The target is a Rap1a immunity protein domain-containing protein from Rhizobium, possibly just one domain of it. The site is largely helical, with hydrophobic and small residues interspersed among polar and charged ones.

Target sequence: MRVAGLVLTCLAMMTTTASAARADGMTVADFLAESHVNPKFLAAIGGAADGVRTMNVYLEVTRKQQKSFCIPPDLGLVPEQTREIAERYLRTHPDDAAKPSGLYALVVIYAYADAFPCRQARHRSERP

Starting minibinder, 73 residues: MTKEEMLKEMKELLDKMKDYLKNNPDVDDDFEKAFFDLSYMNGYLKYLDDEDDDEAEEIEELIKESKEILEKL

In silico complex, binder last:
């Protein structure tokens, strides 16, 4: 997984659409918390979700990069679900929760990678 | 433009850009930036209704720029 390429593209994308995410001193955790009361922050999560999902496929197609996460193609995610996935991820990753809020799309990438790993994602599993 | 029209235009542009990428993966930075900006703004605008602010002008400019990018290909 080439996290650096995905990160750089997300940061470039955020400089174009950073209307809701640019408070100095605000963390990603603060940003997610604010999205419960400010609909622009929730919409920004929706934009990040679409952006990182597009970029995940784009880098695979254009640069042969393995996908960073593998969301089932039939699964529609609304921004509240993406927020829930990110909040769950952050409960065990306080370093990422403390990142500057401008990096919220990066946290969405990590949260998706945690929730929807590629490769042996199916498993069948198992039957203990 | 209405928000519904902007969403339709952005979706159509994104579909055209995805089709172009199938046969032309080596795109320039302007295409790449427009493609990701459209993806973000489509996801953003879908969940922002109504009385929301000035992003409409930014989105309309992005649509125009994206059409120009596609026309030059």
């Amino acid at each position: 997984m080439r996290v650096a390429g995905l990160v750089l593209t997300c940061l470039a994308m955020m400089t174009t659409t950073a209307s809701a995410a640019r408070a100095d001193g605000m963390t990603v955790a603060d940003f997610l918390a604010e999205s419960h009361v400010n609909p622009k922050f929730l919409a920004a999560i929706g934009g990040a979700a679409d952006g990182v999902r597009t970029m995940n496929v784009y880098l695979e197609v254009t640069r042969k990069q393995q996908k960073s996460f593998c969301i089932p193609p039939d699964l529609g995610l609304v921004p509240e679900q993406t927020r829930e996935i990110a909040e769950r991820y952050l409960r065990t990753h306080p370093d990422d929760a403390a990142k500057p809020s401008g990096l919220y799309a990066l946290v969405v990438i990590y949260a998706y990678a945690d929730a929807f790993p590629c490769r042996q994602a199916r498993h069948r599993s198992e039957r203990p | 433009m209405t928000k519904e029209e902007m969403l339709k235009e952005m979706k159509e542009l994104l579909d055209k850009m995805k089709d172009y990428l199938k046969n032309n993966p080596d795109v320039d930075d302007d295409f790449e930036k427009a493609f990701f900006d459209l993806s973000y703004m489509n996801g953003y605008l879908k969940y922002l209704d109504d009385e929301d602010d000035d992003e409409a002008e930014e989105i309309e400019e992005l649509i125009k720029e994206s059409k120009e990018i596609l026309e030059k290909l």

All structures are computed, and every verdict on binding is a prediction drawn from a modelled interface, with nothing measured. Each round modifies the best design so far, and only improvements carry forward. Residues belong to the binder unless marked as the target's.

Problem: What does Tyr44Ile do in the binder's second helix?

Solution: The predicted effect is strongly negative. Tyrosine covers target Ala43 and Ala44, while isoleucine reaches only the former. A broad ring probably suits these small residues better, and a new salt bridge from Glu55 to target Lys40 does not compensate.

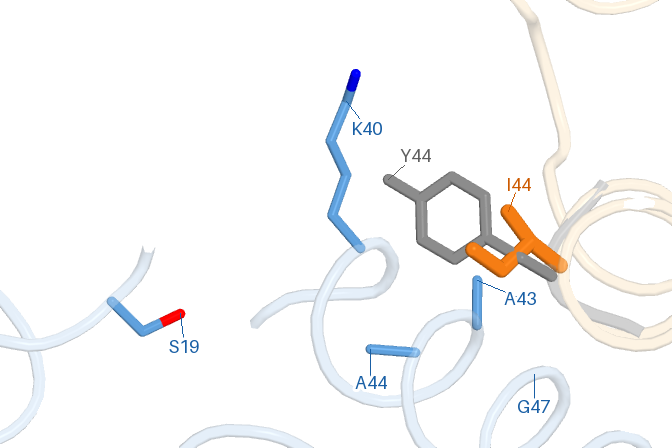
Tyr44Ile near target Ala43 and Ala44, with the old side chain gray, the new one orange and target residues blue. The close-ups each come from a single predicted structure, whose polar contacts are dashed; the text counts only contacts that most of the models share.

Problem: How does Phe36Ile + Tyr40Leu fare in the same helix?

Solution: It underperforms badly in silico. Originally, Phe36 lies against target Met13, Thr54, Met55 and Tyr58, while Tyr40 covers target Thr17, Gly47 and Ala48 and hydrogen-bonds to target Tyr104. Without both rings the binder cannot be placed reliably, though neither loss is isolated.

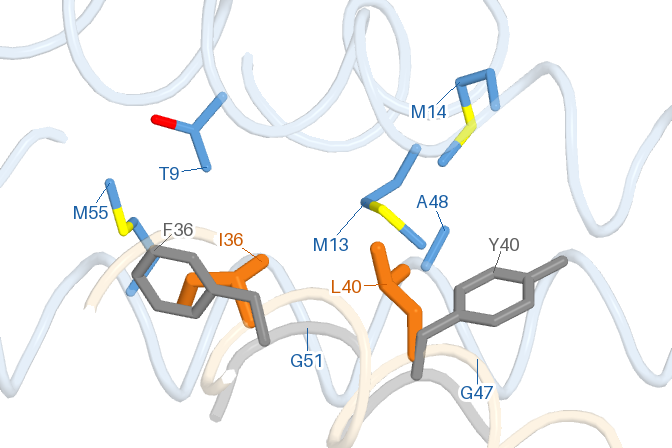
Phe36Ile + Tyr40Leu near target Met13, Gly47, Ala48 and Met55.

Problem: What comes of adding a methyl group to that helix with Gly43Ala?

Solution: The prediction hardly moves. Glycine's backbone hydrogen bond to target Asp50 gives way to packing against that residue. Neighbouring contacts are both gained and lost, perhaps cancelling out.

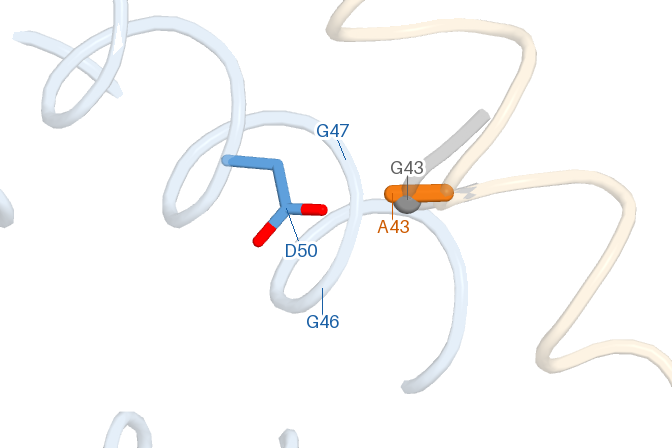
Gly43Ala beside target Gly46, Gly47 and Asp50.

Problem: Where does Tyr40Lys + Tyr44Asn leave the design?

Solution: It comes out behind in the prediction. Lys40 still covers target Gly47 and Ala48 but loses target Thr17 and the hydrogen bond to target Tyr104. Asn44 loses target Ala44. These polar side chains seem to cover the patch less fully than rings.

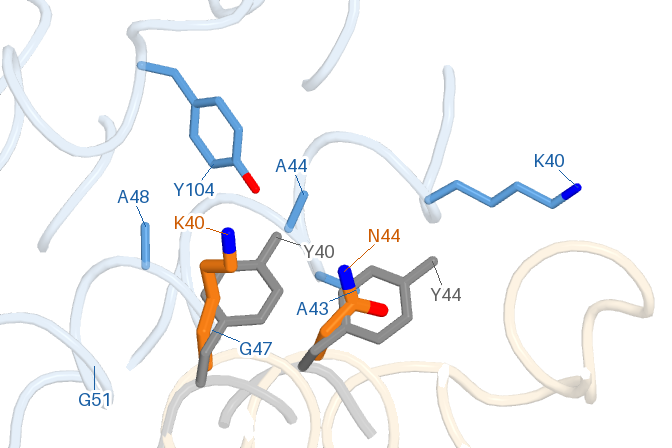
Tyr40Lys + Tyr44Asn near target Ala44, Gly47 and Tyr104.

Problem: What happens with Glu32Lys + Tyr44His, both in the second helix?

Solution: The pair falls far behind in the prediction, with no dependable binding pose. Glu32 had hydrogen-bonded to target Tyr58 and formed a salt bridge with target Arg63. Lysine may repel that arginine, but losing Tyr44 could also contribute.

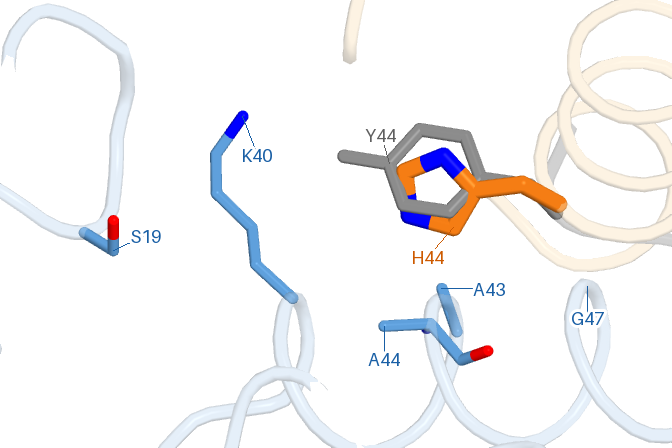
Tyr44His beside target Lys40, Ala43 and Ala44.

Problem: How does that helix take Asn42Glu + Gly43Tyr?

Solution: The predicted effect is large and negative, and the binder's placement becomes uncertain. Asn42 had grazed target Asp50, the hydrogen-bond partner of Gly43. Charge repulsion, crowding or both could be responsible.

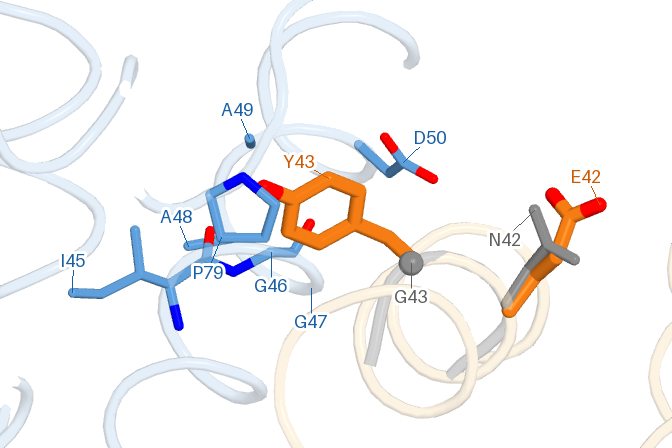
Asn42Glu + Gly43Tyr overlaid on the earlier pose, near target Gly46, Gly47 and Asp50.

Problem: What follows from Leu21Val in the first helix?

Solution: It outperforms the start in silico and becomes the best design so far. Both side chains rest against target Tyr58. Elsewhere, Tyr40 gains target Met14 and Phe36 loses target Thr54, an exchange that does not clearly explain the improvement.

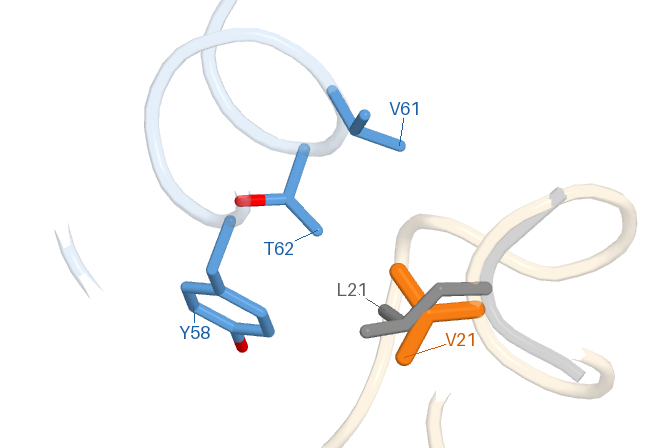
Leu21Val near target Tyr58, Val61 and Thr62.

Problem: With Val21 in place, what does Asp52Asn do in the loop after the second helix?

Solution: The predicted effect is neutral. A salt bridge to target Lys40 dwindles to a glancing contact, suggesting that this charge pair contributes little.

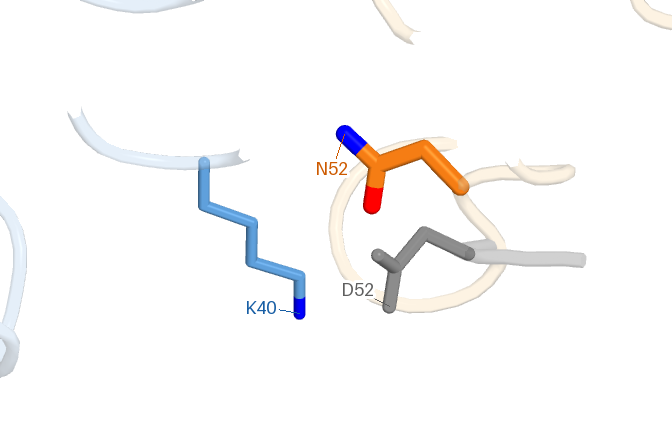
Asp52Asn beside target Lys40.

Problem: What is the result of Gly43Phe?

Solution: It underperforms in silico. Glycine now only skims target Ala43, Gly46, Gly47 and Asp50, whereas the ring presses on that aspartate. Tyr47 gains contacts, but Ser39 loses its hydrogen bond to target Thr54, and Val27 and Tyr40 lose some packing. Bulk here appears to disturb the wider fit.

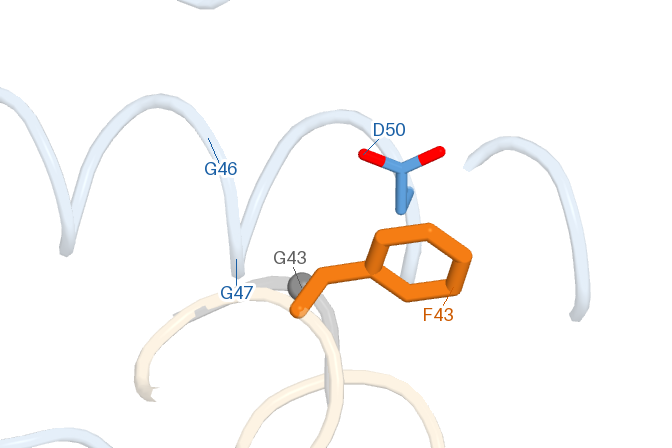
Gly43Phe facing target Gly46, Gly47 and Asp50.

Problem: How does a round with Tyr40Leu + Gly43Arg turn out?

Solution: It comes out far behind in the prediction, and no convincing pose emerges. Leucine cannot supply tyrosine's hydrogen bond to target Tyr104, and arginine adds bulk where the helices approach closely. Either might unsettle the interface.

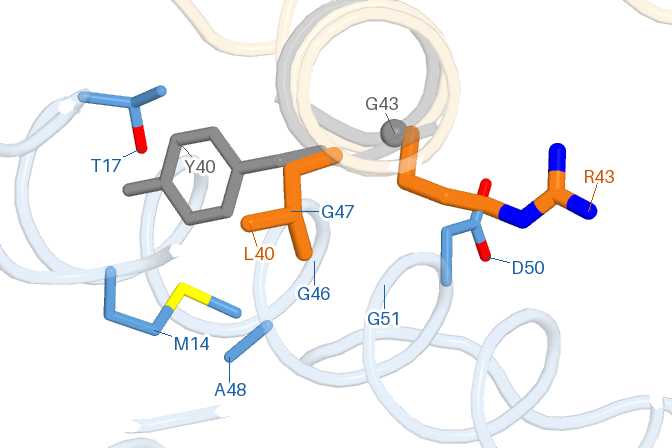
Tyr40Leu + Gly43Arg superimposed on the earlier pose, near target Met14, Gly47 and Asp50.

Problem: What about Glu55Gln in the third helix?

Solution: The designs are about level in silico. Glutamate has no lasting partner here and glutamine merely brushes target Ser19, so the position looks peripheral.

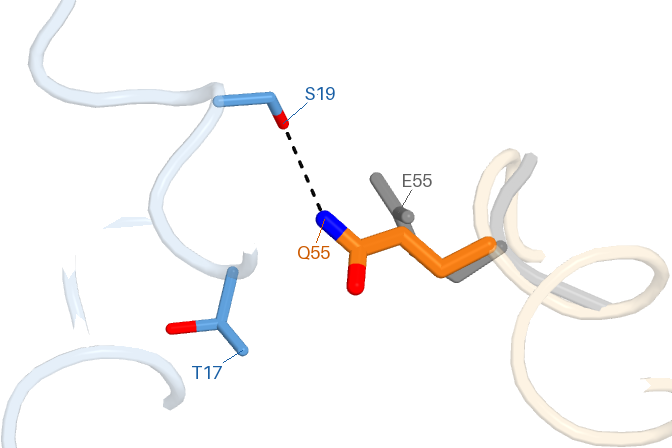
Glu55Gln near target Thr17 and Ser19.

Problem: What does Gly43Tyr do alone?

Solution: Its predicted effect is strongly negative, leaving no reliable pose. Tyrosine is thus disruptive even without Asn42Glu. Space beside target Gly46 and Gly47 probably runs short, although the contacts do not show why tyrosine fares worse than phenylalanine.

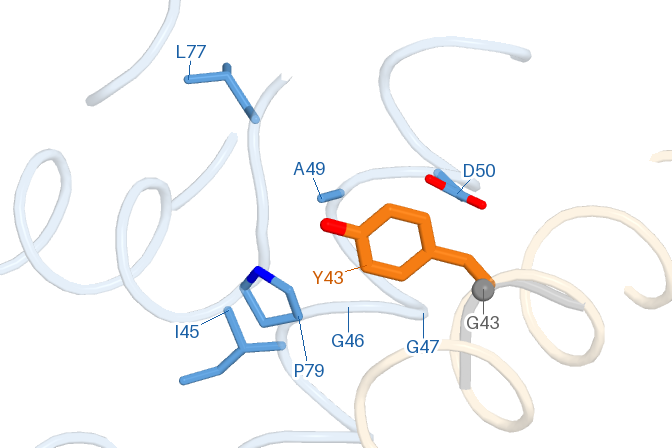
Gly43Tyr laid over the earlier pose, near target Gly46, Gly47 and Asp50.

Problem: How does the second helix respond to Phe35Arg?

Solution: The variant underperforms severely in silico and cannot be positioned with confidence. Phenylalanine had rested against target Thr54 and Tyr58, and a flexible, charged side chain is presumably a poor substitute for that nonpolar face.

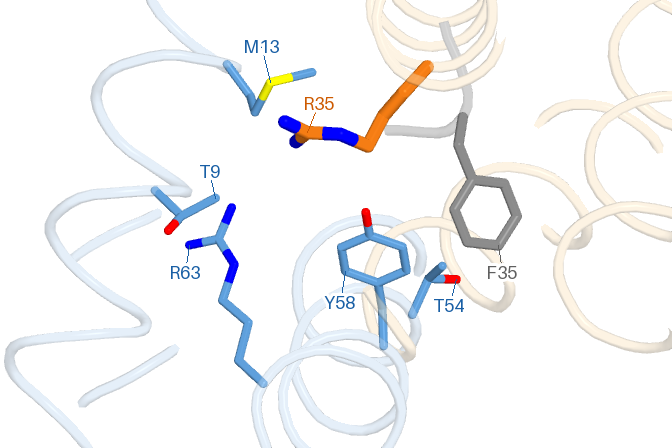
Phe35Arg overlaid on the earlier pose, near target Thr54, Tyr58 and Arg63.

Problem: What does Leu14Phe + Tyr47Trp, spanning the first and second helices, bring?

Solution: It comes out ahead in the prediction, and both replacements join Val21 in the best design so far. Phe14 reaches target Thr54, where leucine made no steady contact. Trp47 extends tyrosine's contact with target Pro79 to target Ala43 and Val78. Broader packing plausibly helps, but the credit cannot be divided.

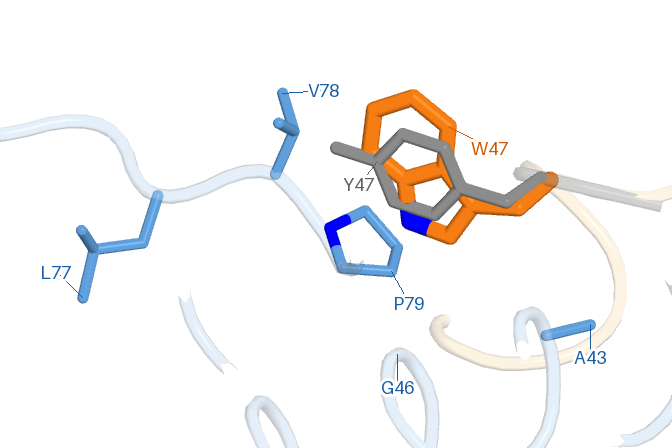
Tyr47Trp beside target Ala43, Val78 and Pro79.

Problem: What happens on introducing Lys33Asp + Asp37Gly into the second helix?

Solution: The prediction is essentially unchanged. Lys33 had leaned on target Met13 and Asp37 had grazed it. Neither replacement keeps a steady contact, so those interactions appear dispensable.

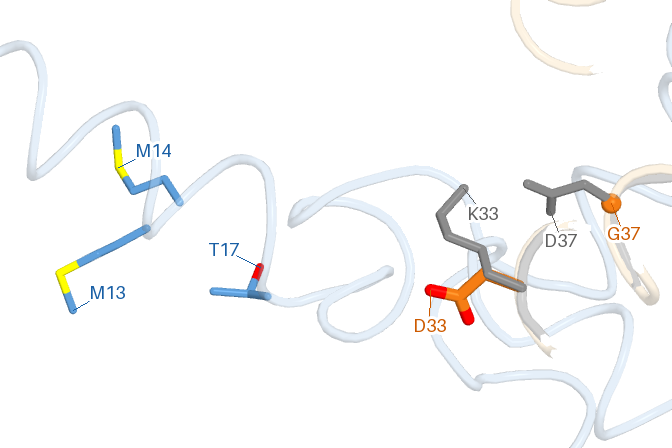
Lys33Asp + Asp37Gly near target Met13, Met14 and Thr17.

Problem: How does Glu32Val compare?

Solution: The predicted effect is negative. Valine still touches target Tyr58 but gives up the hydrogen bond to it and the salt bridge to target Arg63. The carboxylate apparently supplies something that packing alone does not.

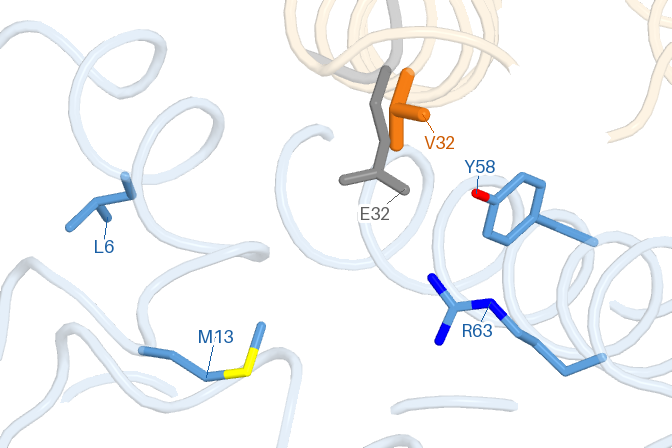
Glu32Val facing target Tyr58 and Arg63.

Problem: What does Val27Ile change in the loop between the first two helices?

Solution: The result is a near tie in silico. Valine's faint contact with target Tyr58 gives way to packing against target Thr62. Other residues gain contacts while Glu32 loses hold of target Tyr58, so the changes may offset each other.

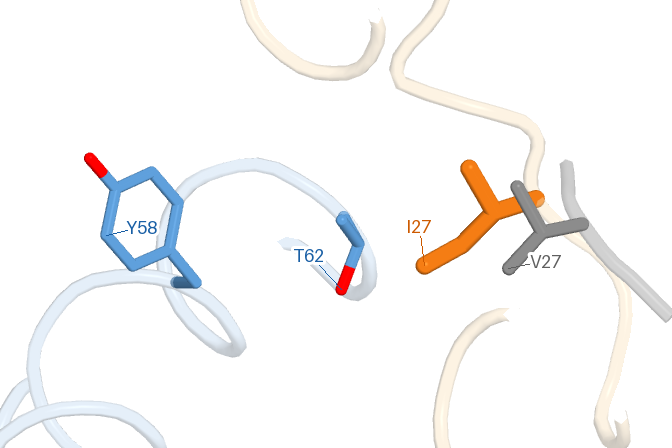
Val27Ile near target Tyr58 and Thr62.

Problem: Where does a round with Phe14Ser + Gly43Gln lead?

Solution: The design lands far behind in the prediction. Ser14 no longer reaches target Thr54, Gln43 presses against target Asp50, and the binder shifts, costing Ser39 its hydrogen bond to that aspartate's backbone. Lost packing and added bulk could both contribute.

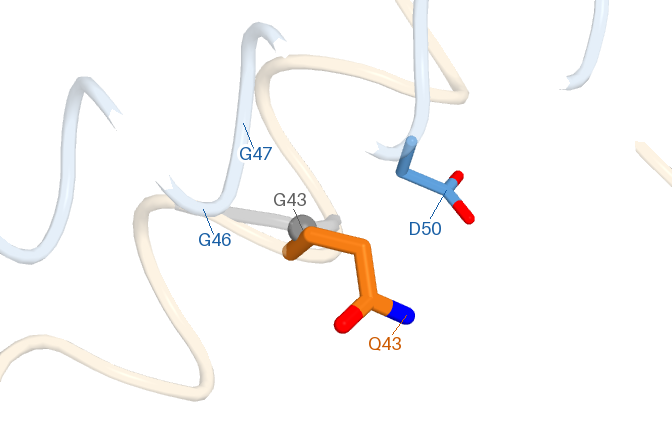
Gly43Gln beside target Gly46, Gly47 and Asp50.

Problem: What is the effect of Glu32Phe + Met41Gln in the second helix?

Solution: The pair underperforms in silico. Phe32 nestles among target Thr9, Met55, Tyr58 and Leu59 but lacks glutamate's polar bonds, Gln41 loses methionine's contact with target Thr17, and the pose moves. The added packing seems not to repay these losses.

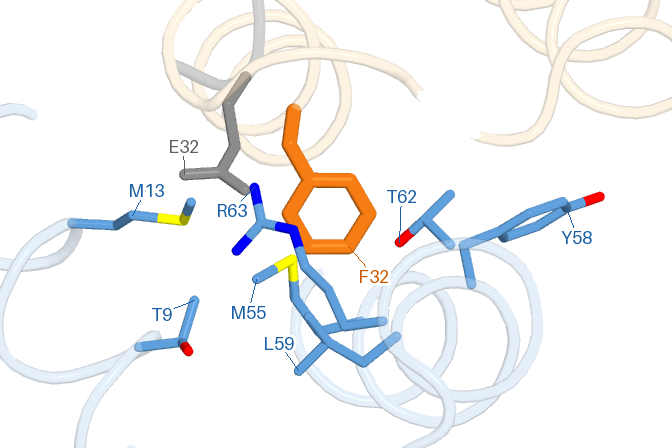
Glu32Phe near target Thr9, Met55, Tyr58 and Leu59.

The best design overall carries Leu14Phe + Leu21Val + Tyr47Trp. It comes out far ahead of the start in the prediction, with a confidently modelled interface.

Final sequence: MTKEEMLKEMKELFDKMKDYVKNNPDVDDDFEKAFFDLSYMNGYLKWLDDEDDDEAEEIEELIKESKEILEKL

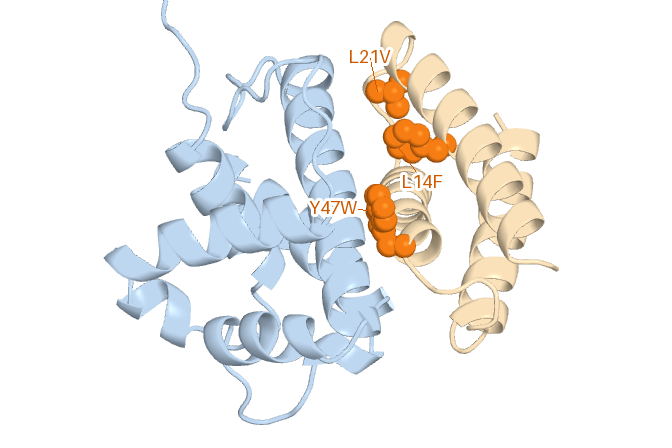
The final complex, with the target pale blue, the binder pale orange and the side chains from Leu14Phe + Leu21Val + Tyr47Trp as orange spheres.

What, then, does this target want? The predictions favor an aromatic face on the binder's second helix: Phe35 and Phe36 against target Thr54 and Tyr58, Tyr40 across target Gly47 and Ala48 with a hydrogen bond to target Tyr104, and Tyr44 over target Ala43 and Ala44. They also favor compact Val21 beside target Tyr58 and, as a pair, Phe14 on target Thr54 and Trp47 on target Val78 and Pro79.

Among polar contacts, the predictions prefer glutamate at binder position 32, facing target Tyr58 and Arg63. Ser39 and Lys46 bond to target Thr54 and Asp50 respectively, though neither is varied. Binder position 43 is best kept as small as glycine or alanine. The changes to avoid, by these predictions, are bulk at that position, loss of the Glu32 carboxylate, and aliphatic or strongly polar replacements for the central rings.